Mutations in a nanobody designed against the RelE toxin

The starting design is a 123-residue nanobody (VHH) that meets its target, the bacterial addiction module toxin RelE, mainly through CDR2 and CDR3. All structures and binding effects described here are computed predictions, not experimental measurements.

Target sequence: MSRIVTFYKTIDGRCPIQYFLDSLPSKVTQKVTWILSLLEDLDVVPSSYFKKLVGTEEIWECRIQFGSNAYRIFCFFVDNSVIVLTHGFIKKSQKIPKYEIEKAEAYRRDFLERRKRHE

Starting nanobody: QVQLQESGGGLVQAGGSLRLTCALSERTLSAKSVGWFRQPPGKEREFVASLVPSWGIAHYTDSVKGRFTISRDNAENTLYLQMNSLKTEDTAVYYCAASSSRGWDRPEGWDYWGQGTQVTVSS

Folding the sequences together gives this model.
């Protein structure tokens, strides 16, 4: 069964993923879009593109390589079929900064709290 | 059968604005990607902008970022391209396009095409 990809938005309606994509060359954004479509289309997405983030319970990463640059988009599942993308960044070193993980977790909490209020 | 129909092209001075409109048909209402390409005089068709309607996520070729805006009006089943700060190099035939998959920046990945509308930017 295919999954649904959706995008976290702040309470004032800003979409961090769109801002990230706007900052990237168009060729990169098209590869990002293609990888995101695999999340909806494939039952099993290769770990080269999609992997649970080590050291977290709930955060997953979309992995995008383009030329010499590595890009990451963090996300989490709601139920077994909805993937919520939180934000993206350029990976500057082998270790992902703790700040990026904390941001994804904060966005996840905000999303879940607002969803719970609108049940 | 016309699946996509563009309008709104014309002659405009550099620095001006135009809004292109593309009417969507039944087959293109559920497209996974909708977008705009253009063919400058003597050149191949090139990507301008696209929208993934289910995600609300837009993409732009680098030369139009900040100047052009793609949008869709679901109530009117219409795709728009707002073109601001037009330059003479924006002169081209503009094509609306749709794809049943997520379209790439290459024309070969798009299933439906309009007939095109001429945009001419004079200095």

Residues are numbered sequentially along each chain, not by an antibody scheme. In CDR2, W55 lies against target V5, F7, L36, S37 and E40, and I57 against F7 and Q18, while the A58 backbone and H59 hydrogen-bond to Q18 and T33, respectively. In CDR3, R102 and D105 form salt bridges with target E40 and K27, and W104 rests on W34. Framework residues D62 and K65 bond to the target backbone at S26 and L24. Each mutant is made from, and compared with, the best design so far, called the baseline.

1. R102G is predicted to destabilize the complex severely. In the baseline, this CDR3 arginine leans on target S37 and pairs with E40. The mutant cannot be placed reliably on the target, so its contacts are unknown. Glycine leaves no side chain to cover this surface and may also loosen the loop.

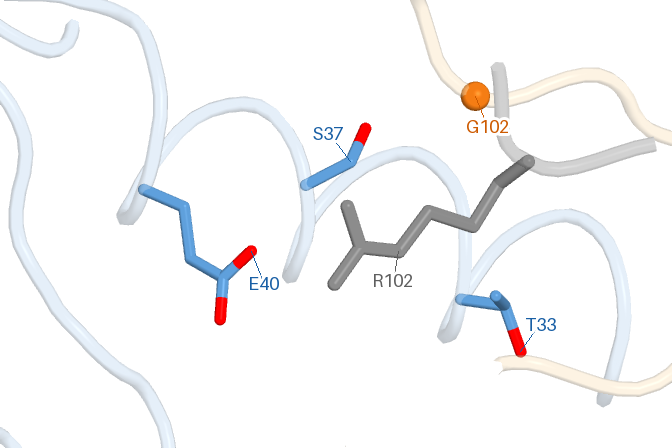
R102G beside target T33, S37 and E40, with the old side chain in gray, the new one in orange and target residues in blue. The close-ups each come from a single predicted structure, whose polar contacts are dashed; some don't hold up in repeat predictions, and the text doesn't count them.

2. A58H makes the nanobody more likely to bind, by the model. Alanine at this CDR2 position holds target Q18 only through its backbone. Histidine keeps that bond, rests against Q18 and adds hydrogen bonds to Q18 and D22. These polar contacts appear to outweigh the loss of a backbone bond between binder D105 and target Q30. A58H enters the baseline.

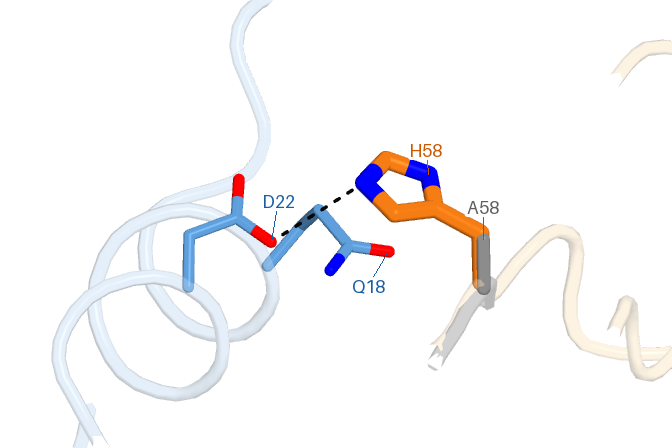
A58H with target Q18 and D22.

3. G56L is predicted to destabilize the complex strongly. The glycine, between W55 and I57 in CDR2, only grazes target Q18, and no dependable binding arrangement emerges with leucine in its place. The loop may need the small size or backbone freedom of glycine, although there are no mutant contacts to confirm this.

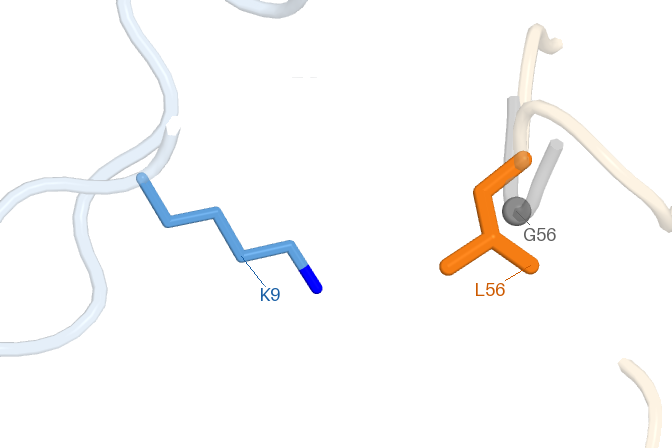
G56L near target K9.

4. With W55L, binding is far less likely, by the model. The tryptophan spans target strand residues V5 and F7 and helix residues L36, S37 and E40, and hydrogen-bonds to E40. The mutant's position on the target is uncertain. Leucine is hydrophobic, but it is probably too small to bridge this surface and has no side-chain donor for E40.

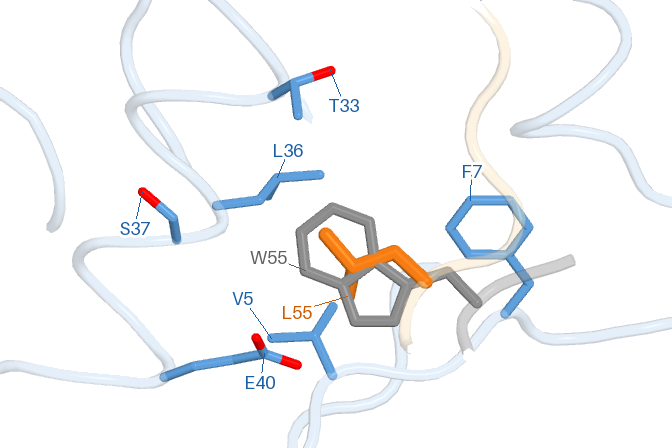
W55L among target V5, F7, T33, L36, S37 and E40.

5. W55Q is predicted to destabilize the complex greatly, and no credible docking is obtained. Glutamine could in principle donate a hydrogen bond to target E40, but it lacks the broad ring that covers V5, F7 and L36. Together with W55L, this suggests that neither a donor nor a modest hydrophobic group suffices alone.

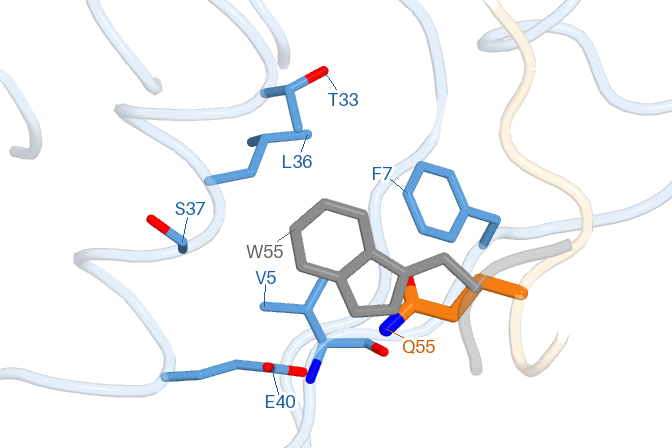
W55Q, laid onto the earlier design's pose, with target V5, F7, T33, L36, S37 and E40.

6. G56N leaves the nanobody less likely to bind, by the model. Residue 56 gains a backbone hydrogen bond to target Q18, while H58 loses its own. Binder I57 moves from Q18 to L21, W55 exchanges its bond to E40 for one to the V5 backbone, and H59 gains contact with Q30. CDR2 seems to shift into a poorer fit despite the new contacts.

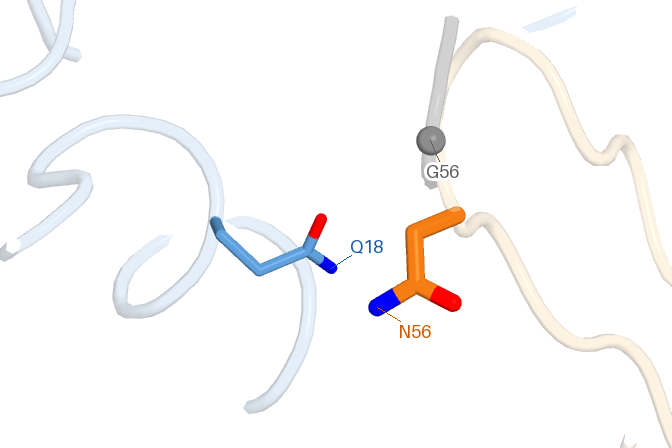
G56N with target Q18.

7. I57Y is predicted to destabilize the complex substantially. Isoleucine sits against target F7 and Q18. Tyrosine keeps these partners and also reaches L21 and T33, while binder H59 loses its hydrogen bond to T33. The larger ring may crowd a space that suits isoleucine, in which case touching more of the target does not mean fitting it better.

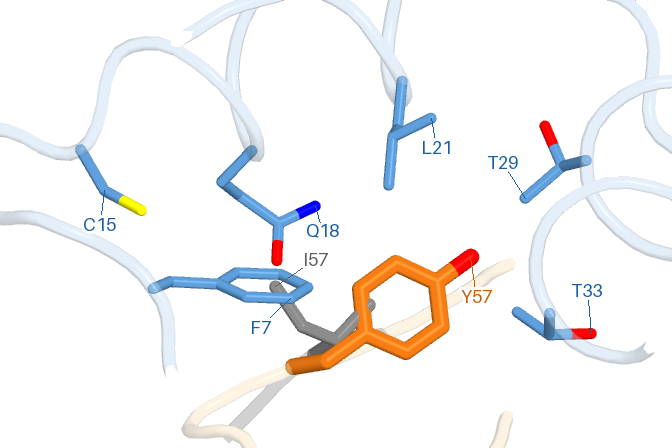
I57Y among target F7, C15, Q18, L21, T29 and T33.

8. H58T leaves the predicted stability of the complex essentially unchanged. Threonine preserves the backbone and side-chain hydrogen bonds to target Q18, but gives up histidine's close packing there and its bond to D22. Binder H59 also settles against T33. A small polar group able to bond to Q18 appears to be enough. The baseline retains H58.

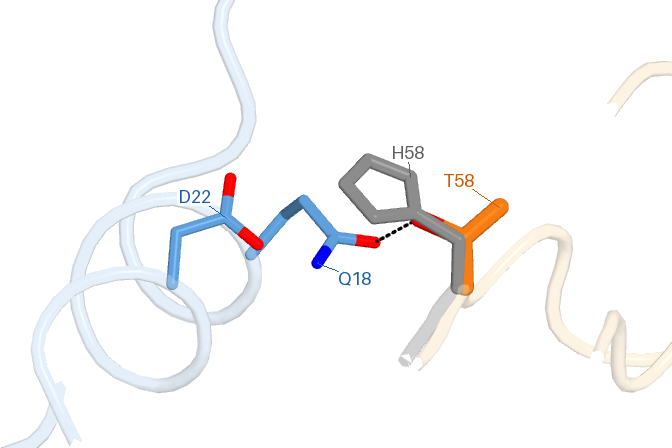
H58T with target Q18 and D22.

9. The G103Y mutant is about as likely to bind as the baseline, by the model. This CDR3 glycine makes only glancing contact with target Q30, whereas tyrosine lies across Q30 and T33, and binder H59 also packs against T33. There seems to be room for a ring, but the contacts do not explain why it brings no gain. The mutation is not carried forward.

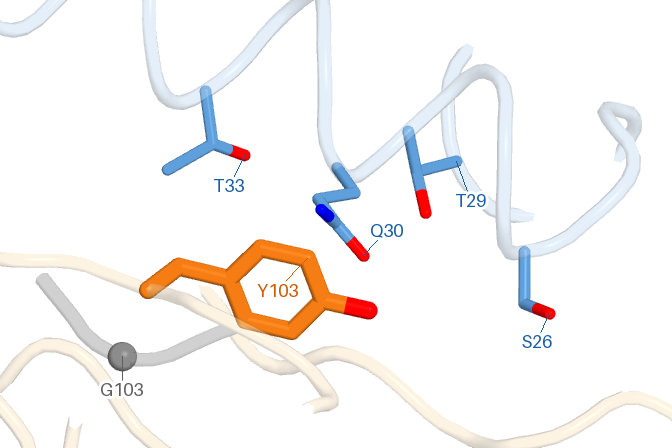
G103Y beside target S26, T29, Q30 and T33.

10. R102V is predicted to stabilize the complex. In this baseline, the arginine contacts target T33 and forms a salt bridge with E40. Valine sits against both T33 and S37, and K32 in the binder's CDR1 takes over the salt bridge, although H59 loses its bond to T33. Given the glycine result, position 102 appears to need a side chain that packs against the helix, and not necessarily a charge. R102V joins A58H in the baseline.

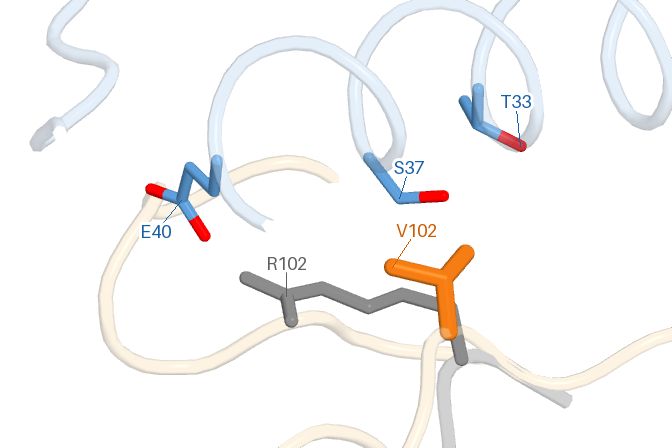
R102V with target T33, S37 and E40.

11. H58L makes binding much less likely, by the model. Leucine keeps the backbone bond to target Q18 but loses the side-chain bond and the packing there, and a new contact between binder W55 and target T33 does not compensate. Since histidine and threonine both bond to Q18 and both fare well, the likely cause is a nonpolar group placed against a polar surface.

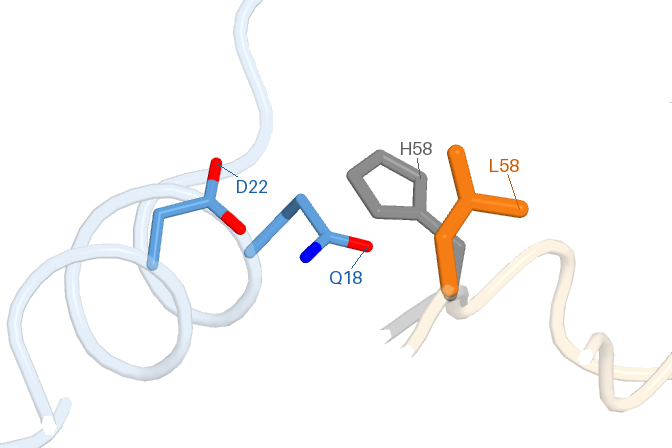
H58L with target Q18 and D22.

12. W55V is predicted to destabilize the complex sharply, and the mutant finds no well-defined position on the target. Valine presumably covers little of the surface from target V5 and F7 to L36 and S37, and its side chain cannot hydrogen-bond to E40. As with leucine and glutamine, the large indole ring appears hard to replace.

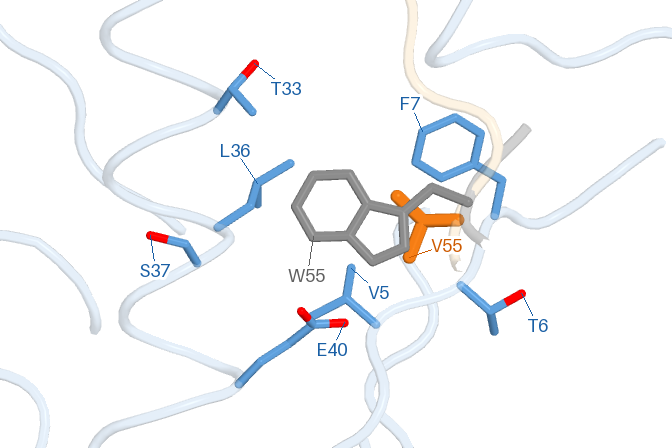
W55V among target V5, T6, F7, T33, L36, S37 and E40.

13. The D105T mutant is far less likely to bind, by the model. The CDR3 aspartate forms a salt bridge with target K27, lies against Q30 and bonds to it through the backbone. Threonine retains only the packing against Q30. Losing the negative charge opposite the lysine probably accounts for much of the effect, though the lost backbone bond may contribute.

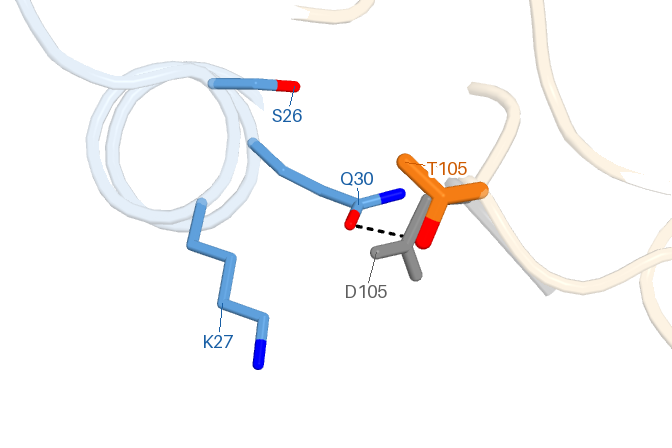
D105T with target S26, K27 and Q30.

14. G56L, now on the baseline containing V102, is predicted to destabilize the complex strongly. This time the contacts can be read, and they resemble those of G56N. The backbone bond to target Q18 passes from H58 to residue 56, and I57 leaves Q18 for L21. Binder W55 loses its bond to E40, instead bonding to the V5 backbone and touching T33. Chemically different side chains thus seem to displace CDR2 in much the same way.

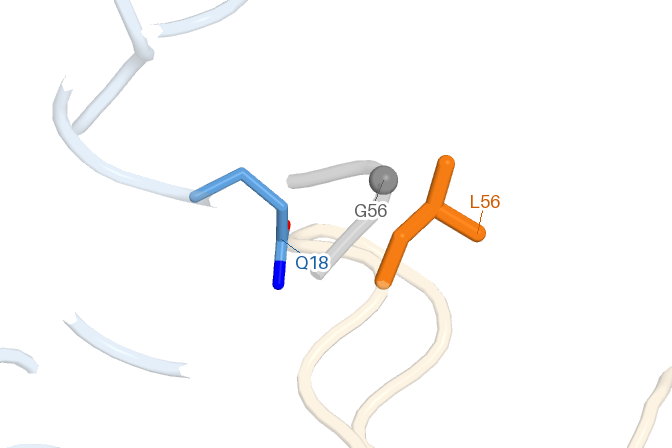
G56L with target Q18.

15. With G56S, the nanobody is much less likely to bind, by the model. Residue 56 again takes the backbone bond to target Q18 from H58, which also stops packing there, and I57 again moves to L21. Binder W55 and H59 gain contacts with T33, and W55 keeps its bond to E40. The shift around Q18 is therefore the common feature of these substitutions. Because even serine causes it, the loop probably depends on a conformation that favors glycine.

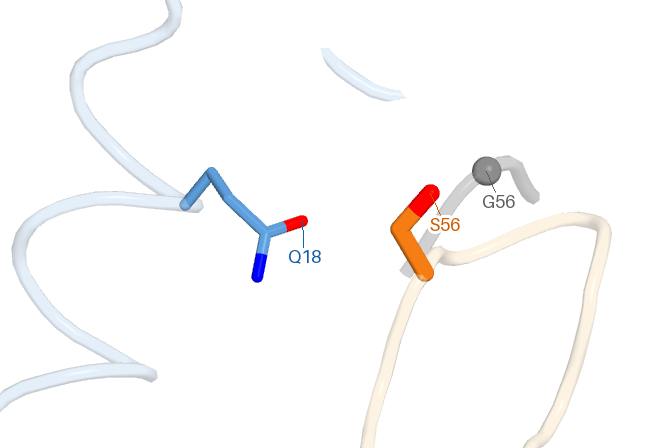
G56S with target Q18.

16. V102N is predicted to destabilize the complex considerably. Valine fits closely against target T33 and S37, whereas asparagine only brushes them, and the return of the bond from binder H59 to T33 does not offset this. Although both target residues carry hydroxyl groups, the spot seems to reward snug nonpolar contact more than a polar amide.

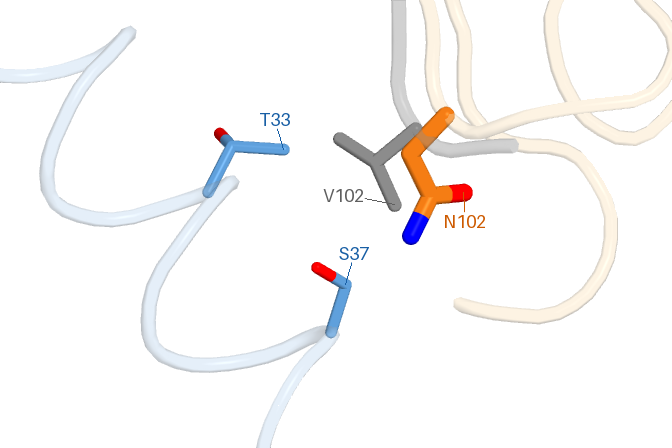
V102N with target T33 and S37.

17. I57L makes the nanobody far less likely to bind, by the model. Leucine touches the same target residues as isoleucine, F7 and Q18, and binder W55 gains contact with T33. These contacts do not explain the result. Taken with I57Y, it may reflect a need for the exact β-branched shape of isoleucine.

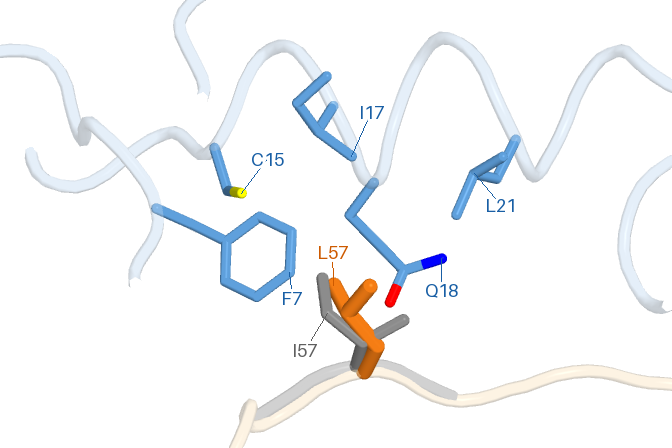
I57L among target F7, C15, I17, Q18 and L21.

18. W104T is predicted to stabilize the complex. The CDR3 tryptophan rests on target W34, whereas threonine gives up that contact and only skims Q30. Elsewhere, binder H59 gains a hydrogen bond to the S26 backbone. Removing the bulky ring may let the nanobody settle more favorably, but the local contacts alone do not account for the gain. W104T enters the baseline.

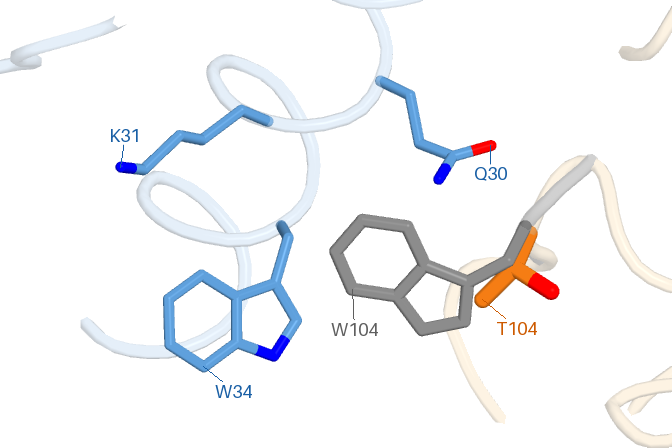
W104T near target Q30, K31 and W34.

The best design overall is A58H/R102V/W104T. By the model, it is far more likely to bind than the starting nanobody, and its interface is predicted with confidence.

Final nanobody: QVQLQESGGGLVQAGGSLRLTCALSERTLSAKSVGWFRQPPGKEREFVASLVPSWGIHHYTDSVKGRFTISRDNAENTLYLQMNSLKTEDTAVYYCAASSSVGTDRPEGWDYWGQGTQVTVSS

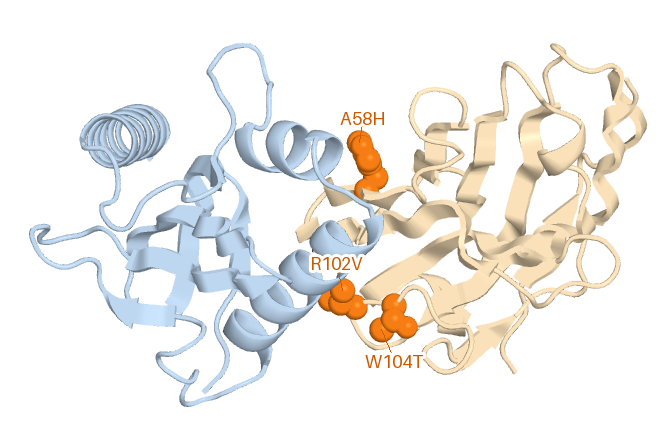
The whole final complex, with the target in pale blue, the binder in pale orange and the side chains changed by A58H/R102V/W104T as orange spheres.

Against this face of RelE, the predictions favor an interface anchored by CDR2. They call for tryptophan at binder position 55 to cover target V5, F7, L36 and S37 and bond to E40, glycine at 56, and isoleucine at 57 against F7 and Q18. Position 58 does best with a polar side chain that bonds to Q18, such as histidine or threonine. In CDR3, they favor compact, nonpolar valine at 102 against target T33 and S37, aspartate at 105 opposite K27, and threonine over tryptophan at 104, while 103 accepts glycine or tyrosine. Binder K32 pairs with target E40, and H59, D62 and K65 add contacts between target D22 and Q30, although none of these binder positions is tested by mutation. The changes to avoid, by the model, are shrinking W55, adding a side chain at 56, reshaping I57, placing leucine at 58, putting glycine or asparagine at 102, and removing the charge at 105.